Reshaping a minibinder's interface with a HEAT repeat protein

The target is a HEAT repeat domain-containing protein from Streptomycetaceae, and the sequence used here may represent a single domain. Its binding site is a mostly helical surface where aromatic and small nonpolar side chains lie beside several arginines.

Target sequence: MPWRCIEAAGEPGDPDTLRAALHWFGLRRRGPLERLTPLAAHPDPTVRRELVRAVQGWSTPGVADLLDGLAADPHPDVREAVADVRAL

Starting minibinder, 94 residues: GISIADLLEAQIKTIEVLKNKGEDTEEVEKLLKEAMKTEDDEKALDLILEIIEKAEEIVKKIMEEKGENLTLLLDSLEDQEEEAEEIKEEVKKQ

In silico complex, binder last:
């Protein structure tokens, strides 16, 4: 099977589905961080922004490093979201 | 903590995702309507738990039949179920 087809259908998943899951884990104030961290590489910036919102205020080790990376995100909406959650 | 309103909002978002994927959500929409009208917290939570179970079935069907990776959504639904059960136990003590 051509790897271009595999890569196009890869792990990132559908934005709507991912945002719904992230919304719940954000309300919960906890979630499976090791499975969420790869979403920082998701091509849709609305998913990356929702990731920032979801992990805000979590005590889980690794969140600070995750937010550090997202503070340098190429999309201004993601960088603004990081700045917003850090101003709290 | 998680409120019943938080659980209802989560169901609204899940149902919208499933509708956009072309699934038949009529039954869970009816349950949601009933849960939103109900003033009895324990009954509302029973309805929410039923919605979550049916949504899990639909998600698993999509994963099996269409090959989509919805494992994060499924995990979130399982966590919603655990939280709803915990809230229901708290309500029953009152």
């Amino acid at each position: 099977m051509p790897w271009r087809c595999i890569e196009a259908a890869g792990e990132p998943g559908d934005p709507d589905t991912l945002r719904a899951a992230l919304h719940w884990f954000g309300l919960r104030r906890r979630g499976p961080l090791e499975r969420l961290t790869p979403l920082a590489a998701h091509p849709d910036p609305t998913v990356r922004r929702e990731l920032v919102r979801a992990v805000q205020g979590w005590s889980t080790p690794g969140v600070a490093d995750l937010l550090d990376g997202l503070a340098a995100d190429p999309h201004p909406d993601v960088r603004e979201a990081v700045a917003d959650v850090r101003a709290l | 903590g998680i409120s019943i309103a938080d659980l209802l909002e989560a169901q609204i978002k899940t149902i919208e995702v499933l509708k956009n994927k072309g699934e038949d959500t009529e039954e869970v929409e009816k349950l949601l309507k009933e849960a939103m009208k109900t003033e009895d917290d324990e009954k509302a939570l029973d309805l929410i738990l039923e919605i979550i179970e049916k949504a899990e079935e639909i998600v698993k069907k999509i994963m099996e039949e269409k090959g989509e990776n919805l494992t994060l959504l499924l995990d979130s639904l399982e966590d919603q179920e655990e939280e709803a059960e915990e809230i229901k136990e708290e309500v029953k003590k009152q």

The binder meets this surface mainly through helices 1 and 4. Its I2, L7, A10, S76, D79, Q80 and E83 gather around target W24, while acidic side chains on helix 4 pair with target R28, R30 and R35. Each trial alters the template, meaning the best design so far, and is compared with it. All substitutions are in the binder. Every structure, gain, loss and tie described here is a computational estimate, not a measurement.

1. E9N shortens and neutralizes a helix 1 glutamate that lies against target H23 and hydrogen-bonds to it. The variant scores level with the template and is set aside. N9 makes no lasting contact with the target, which suggests that the hydrogen bond contributes little.

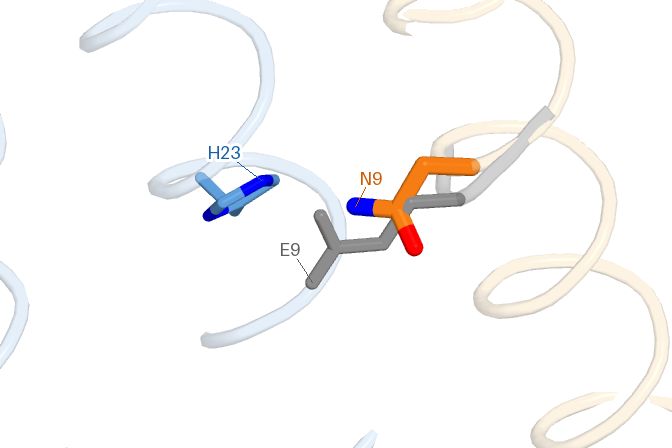
E9N beside target H23, with the old side chain in gray, the new one in orange and target residues in blue. Dashes in these pictures mark polar contacts in a single prediction; the text goes by what most predictions agree on, which may be fewer bonds.

2. K13F puts an aromatic ring in place of a helix 1 lysine that rests against target H23. It underperforms the template in silico. F13 still touches H23, so the contacts do not explain the drop; a rigid ring may fit here less comfortably than a flexible chain.

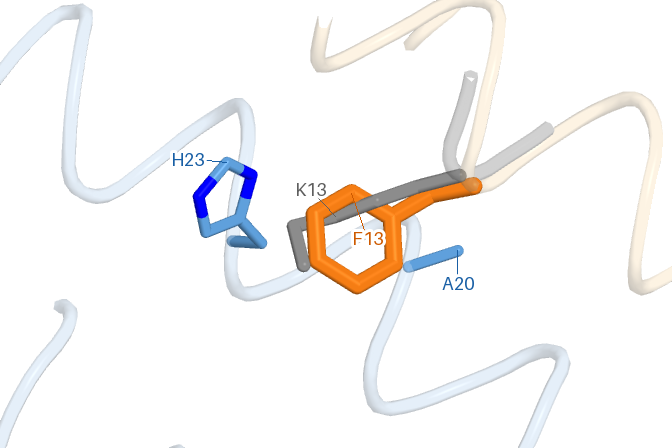
K13F with target A20 and H23.

3. K61R exchanges one positive side chain for another on helix 3, at a position with no sustained target contact. The result is essentially a tie, and the template stands. R61 also stays off the target, so the interface probably has little to respond to.

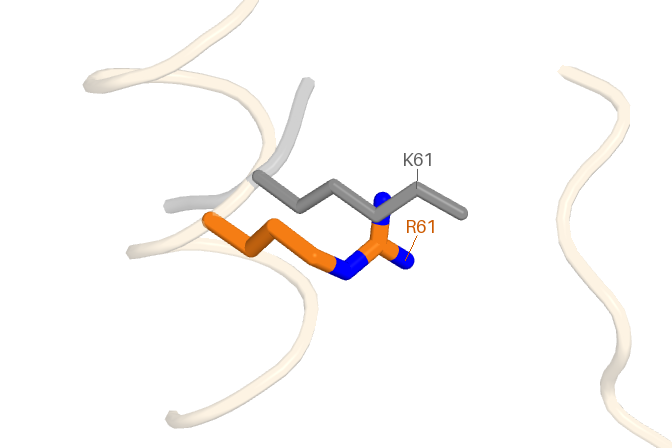
K61R, with no target residue near enough to draw.

4. E9Q keeps the length of the side chain that hydrogen-bonds to target H23 but removes its charge. This design scores on a par with the template, which keeps E9. Q9 only grazes H23, again implying that the bond is dispensable.

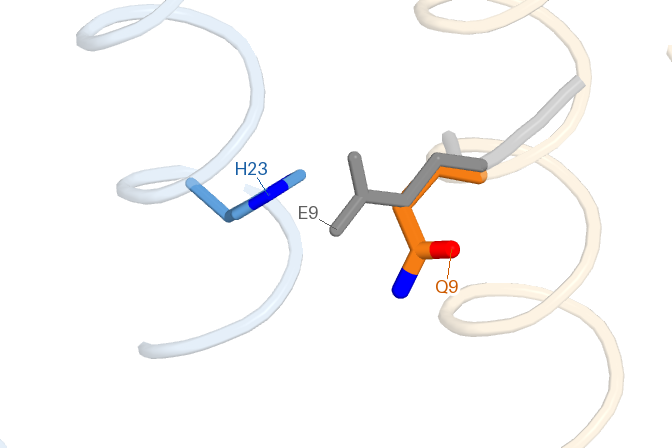
E9Q next to target H23.

5. E9Y+K13R+L70I changes both helix 1 neighbors of target H23, along with a loop leucine that touches target T17. Together they make no appreciable difference and are not retained. Y9 loses hold of H23, R13 and I70 keep their predecessors' partners, and binder D79 picks up target F25. The two conservative swaps probably preserve what those positions already do.

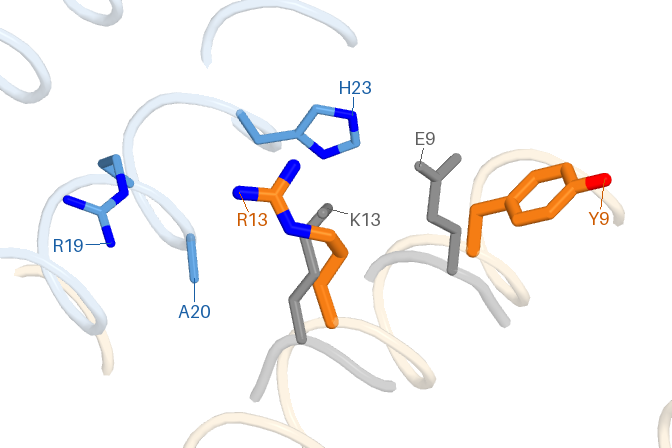
K13R and E9Y near target R19, A20 and H23.

6. D75I replaces a helix 4 aspartate, salt-bridged to target R35, with a branched hydrocarbon. The variant outperforms the template in silico and becomes the new template. I75 now lies against R35, and binder L72 gains contact with the same arginine. Arginine has a nonpolar stem beneath its charged tip, and covering that stem may be worth more here than a salt bridge that competes with water.

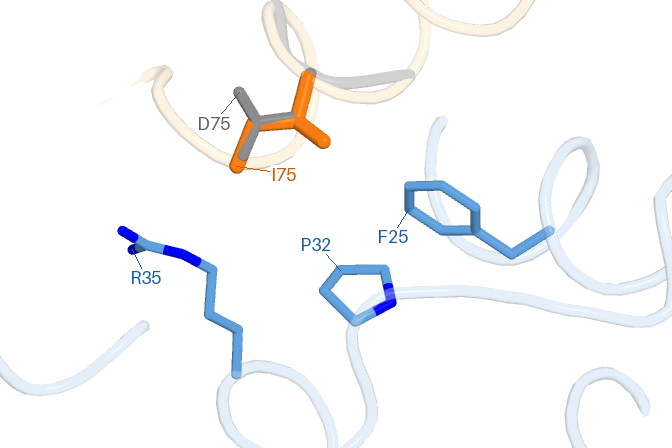
D75I with target F25, P32 and R35.

7. D79Y alters the helix 4 aspartate that hydrogen-bonds to target W24 and forms salt bridges with target R28 and R30. It scores below the template. Y79 touches target W24, F25, R28 and P32 but makes none of those polar bonds. Binder E83 gains a salt bridge to R30, while binder I2 loses target L27. Broader packing apparently fails to replace the aspartate's polar network, so the trade that works at position 75 is no general rule.

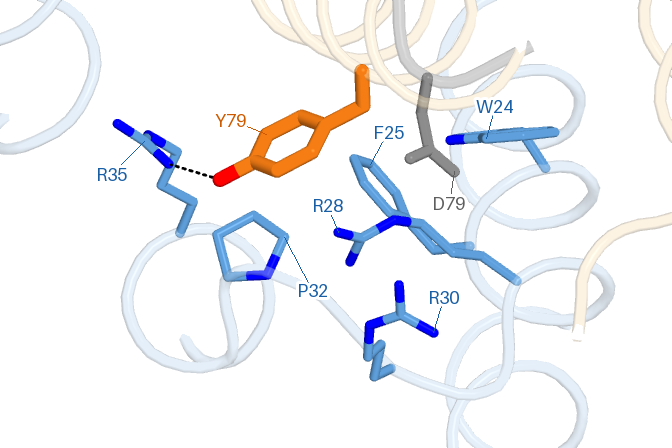
D79Y among target W24, F25, R28, R30, P32 and R35.

8. N69Y+E82Y+E83P changes a loop asparagine that brushes target G10 and G13, a helix 4 glutamate with no regular partner, and its neighbor, which touches target W24 and salt-bridges to target R28. The combination scores far below the template. The binder cannot be placed reliably, so no new contacts can be assigned. Proline is a plausible cause, since it removes the charge and disrupts helical hydrogen bonding, but its effect is not isolated.

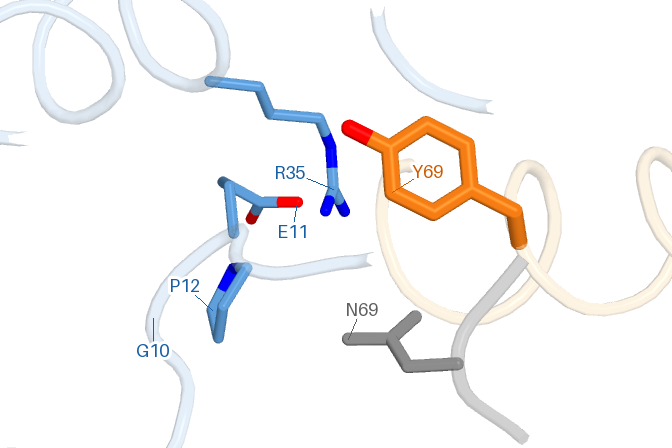
N69Y laid onto the template's pose, near target G10, E11, P12 and R35.

9. E9K+A10I+L72K reverses the charge beside target H23, enlarges an alanine against target W24, and puts a charge in place of a helix 4 leucine touching target R35, L36 and L39. In silico, the trio underperforms the template. K9 leaves H23, I10 touches H23 and W24, and K72 turns to target L18 and a salt bridge with target E7. Lost nonpolar packing at position 72 or crowding at position 10 could outweigh that new ion pair.

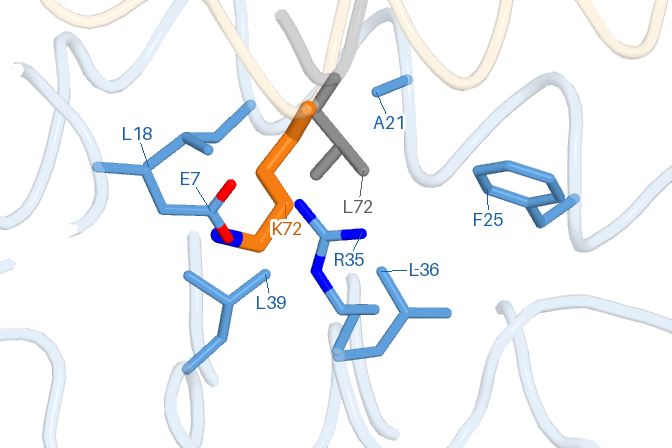
L72K with target E7, L18, R35, L36 and L39 among its neighbors.

10. A10V+S76R+E83Q changes three residues around target W24; S76 also nestles against target A21 and F25, and E83 pairs with target R28. This variant underperforms the template by a wide margin. V10 keeps W24, R76 hydrogen-bonds to the backbone of target A20 but loses F25, and Q83 stays in contact without the salt bridge. Helix 1 loses contacts at binder K13 and V17. A long arginine in a tight space may pry the surfaces apart, though the other substitutions could contribute.

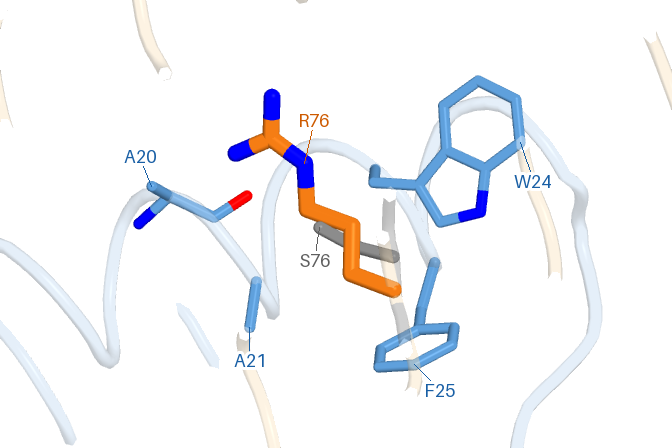
S76R facing target A20, A21, W24 and F25.

11. S76A removes only the hydroxyl from the serine facing target A21, W24 and F25. It scores about even with the template and is not adopted. A76 keeps all three partners, suggesting that small size matters more here than the hydroxyl.

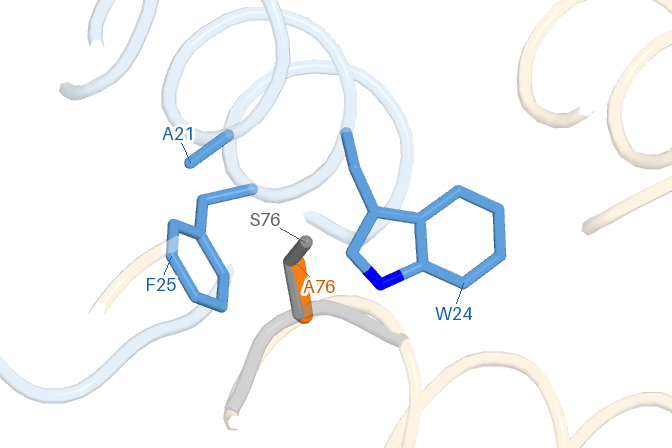
S76A with target A21, W24 and F25.

12. L72I moves the branch point of the side chain lying against target R35, L36 and L39. Neither design has a clear edge, so L72 stays. I72 keeps L36 and L39 and trades R35 for target L18, while binder S76 loses target W24. This leucine-rich patch seems to accept either hydrocarbon shape.

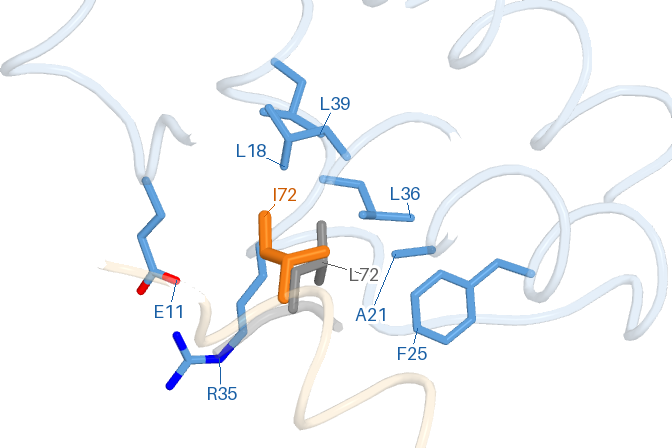
L72I near target L18, A21, F25, R35, L36 and L39.

13. E9Q is tried again, now on the template carrying I75, where E9 still hydrogen-bonds to target H23. The outcome is neutral and the template is unchanged. As in trial 4, Q9 scarcely reaches H23, consistent with a minor contact at the rim.

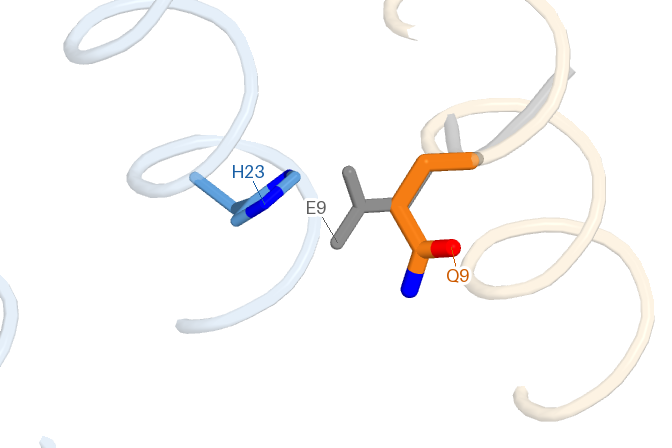
E9Q alongside target H23.

14. V17D+I75E+D79W puts acids at a helix 1 valine touching target D16 and T17 and at the isoleucine on target R35, and puts tryptophan at the aspartate bonded to target W24, R28 and R30. The design scores far below the template, and no dependable binding arrangement emerges. Binder D17 may repel target D16, and trials 6 and 7 suggest that losing I75 and D79 is costly, but these effects cannot be separated.

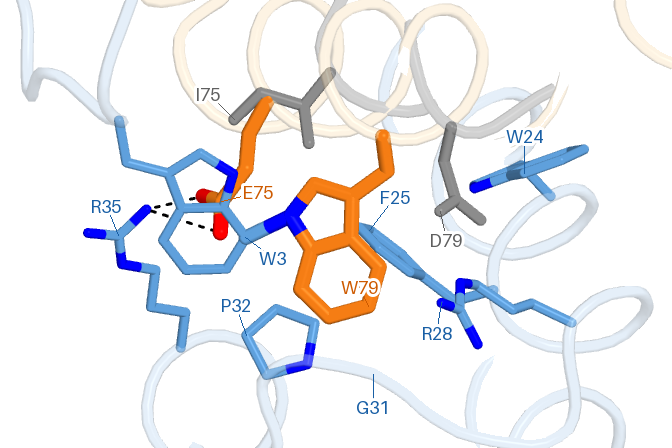
D79W and I75E with target W24, F25, R28, P32 and R35.

15. K13L replaces the lysine against target H23 with an uncharged aliphatic side chain. It roughly matches the template, which retains K13. L13 keeps the H23 contact, so charge appears unnecessary, and the drop with phenylalanine more likely reflects shape or bulk.

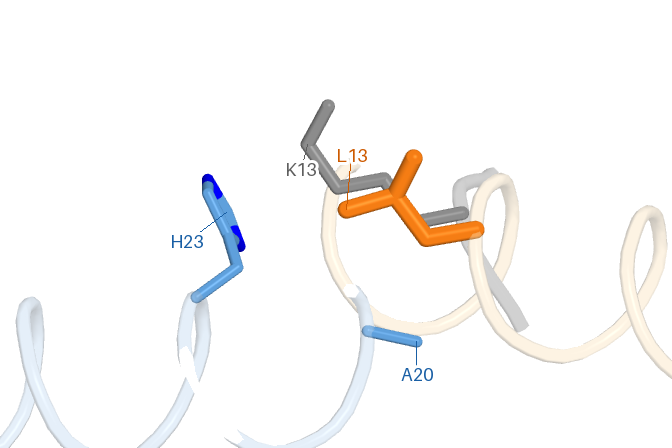
K13L beside target A20 and H23.

16. Q80N+E82G+E83K shortens a glutamine touching target W24, puts glycine at a noncontacting helix position, and reverses the charge paired with target R28. The set scores below the template. N80 still meets W24 and G82 touches nothing on the target, while K83 keeps W24 and R28 but brings a positive charge close to the arginine. Repulsion is a likely contributor, and glycine may also loosen helix 4.

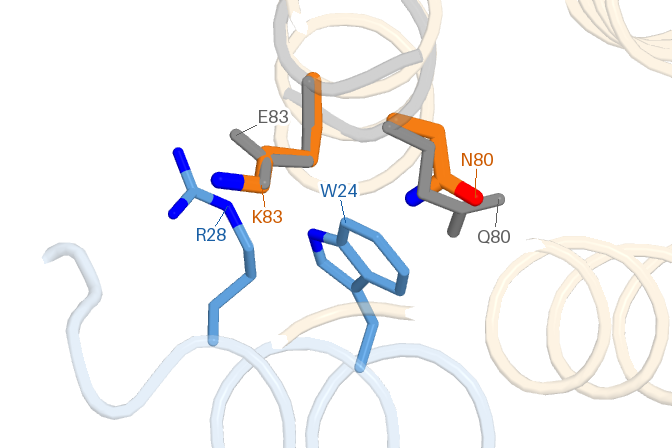
E83K and Q80N with target W24 and R28.

17. L7F+V17A+S76A makes a helix 1 leucine on target W24 aromatic, trims the valine on target D16 and T17, and removes the hydroxyl facing target A21, W24 and F25. The combination scores above the template and replaces it. All three positions keep their partners. Binder N20 gains a hydrogen bond to D16, binder K13 reaches target A20, binder L72 exchanges target R35 for L18, and binder E83 loses W24. Because S76A alone is neutral, the gain probably involves L7F or V17A: the ring may suit tryptophan, and smaller side chains may let the helices settle closer.

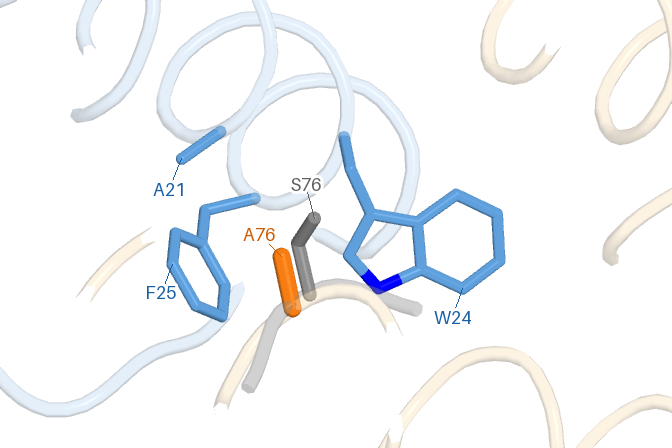
S76A against target A21, W24 and F25.

18. L72V+Q80K+E83I shortens the leucine touching target L18, A21, F25 and L36, puts lysine at the glutamine on target W24, and removes the acid paired with target R28. It underperforms the template heavily in silico. V72 keeps only L18 and A21, K80 loses contact, and I83 touches W24 and R28 without a salt bridge. The binder shifts, with its T14 taking over from D79 as the hydrogen-bond partner of W24. Weakening several helix 4 contacts at once probably unseats it.

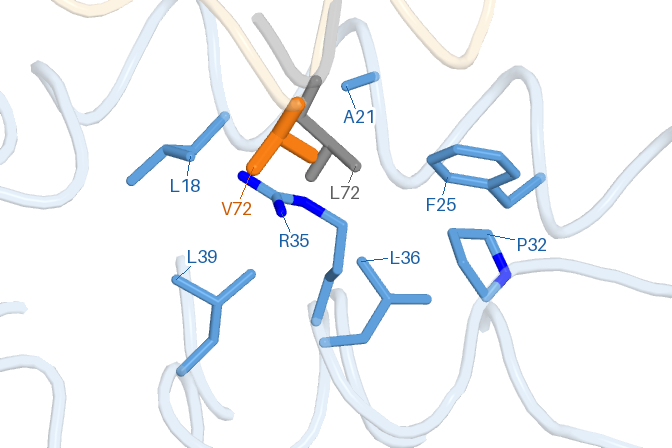
L72V with target L18, A21, F25 and L36 among the surrounding residues.

The best design overall comes from trial 17 and carries L7F+V17A+D75I+S76A. It outperforms the starting design in silico, and its interface is predicted with confidence.

Final sequence: GISIADFLEAQIKTIEALKNKGEDTEEVEKLLKEAMKTEDDEKALDLILEIIEKAEEIVKKIMEEKGENLTLLLIALEDQEEEAEEIKEEVKKQ

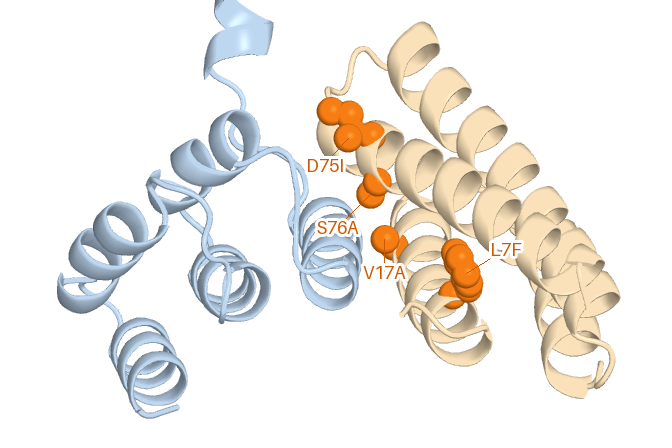
The whole final complex, with the target in pale blue, the binder in pale orange and side chains that differ from the start as orange spheres.

The predictions favor a binder that encloses target W24 between helices 1 and 4, using I2, F7, A10, A76, D79 and Q80. Binder position 76 is best kept small, as serine or alanine, while F7 and A17 are supported only as a set with A76. Position 72 suits leucine or isoleucine against the target's nonpolar patch, and position 75 does better with isoleucine than aspartate on target R35. Near target R28, the preference is for acids: D79 is supported by a single substitution, and every combination that removes E83 scores lower, although E83 is never changed alone.

At the rim, binder position 9 is permissive, and position 13 accepts lysine, leucine or, in combination, arginine. The predictions argue against phenylalanine at 13 and tyrosine at 79. More tentatively, because the evidence comes from combined substitutions, they discourage bulk at 76, an acid at 17, a charged or shortened side chain at 72, a positive charge at 83, and proline or glycine within helix 4.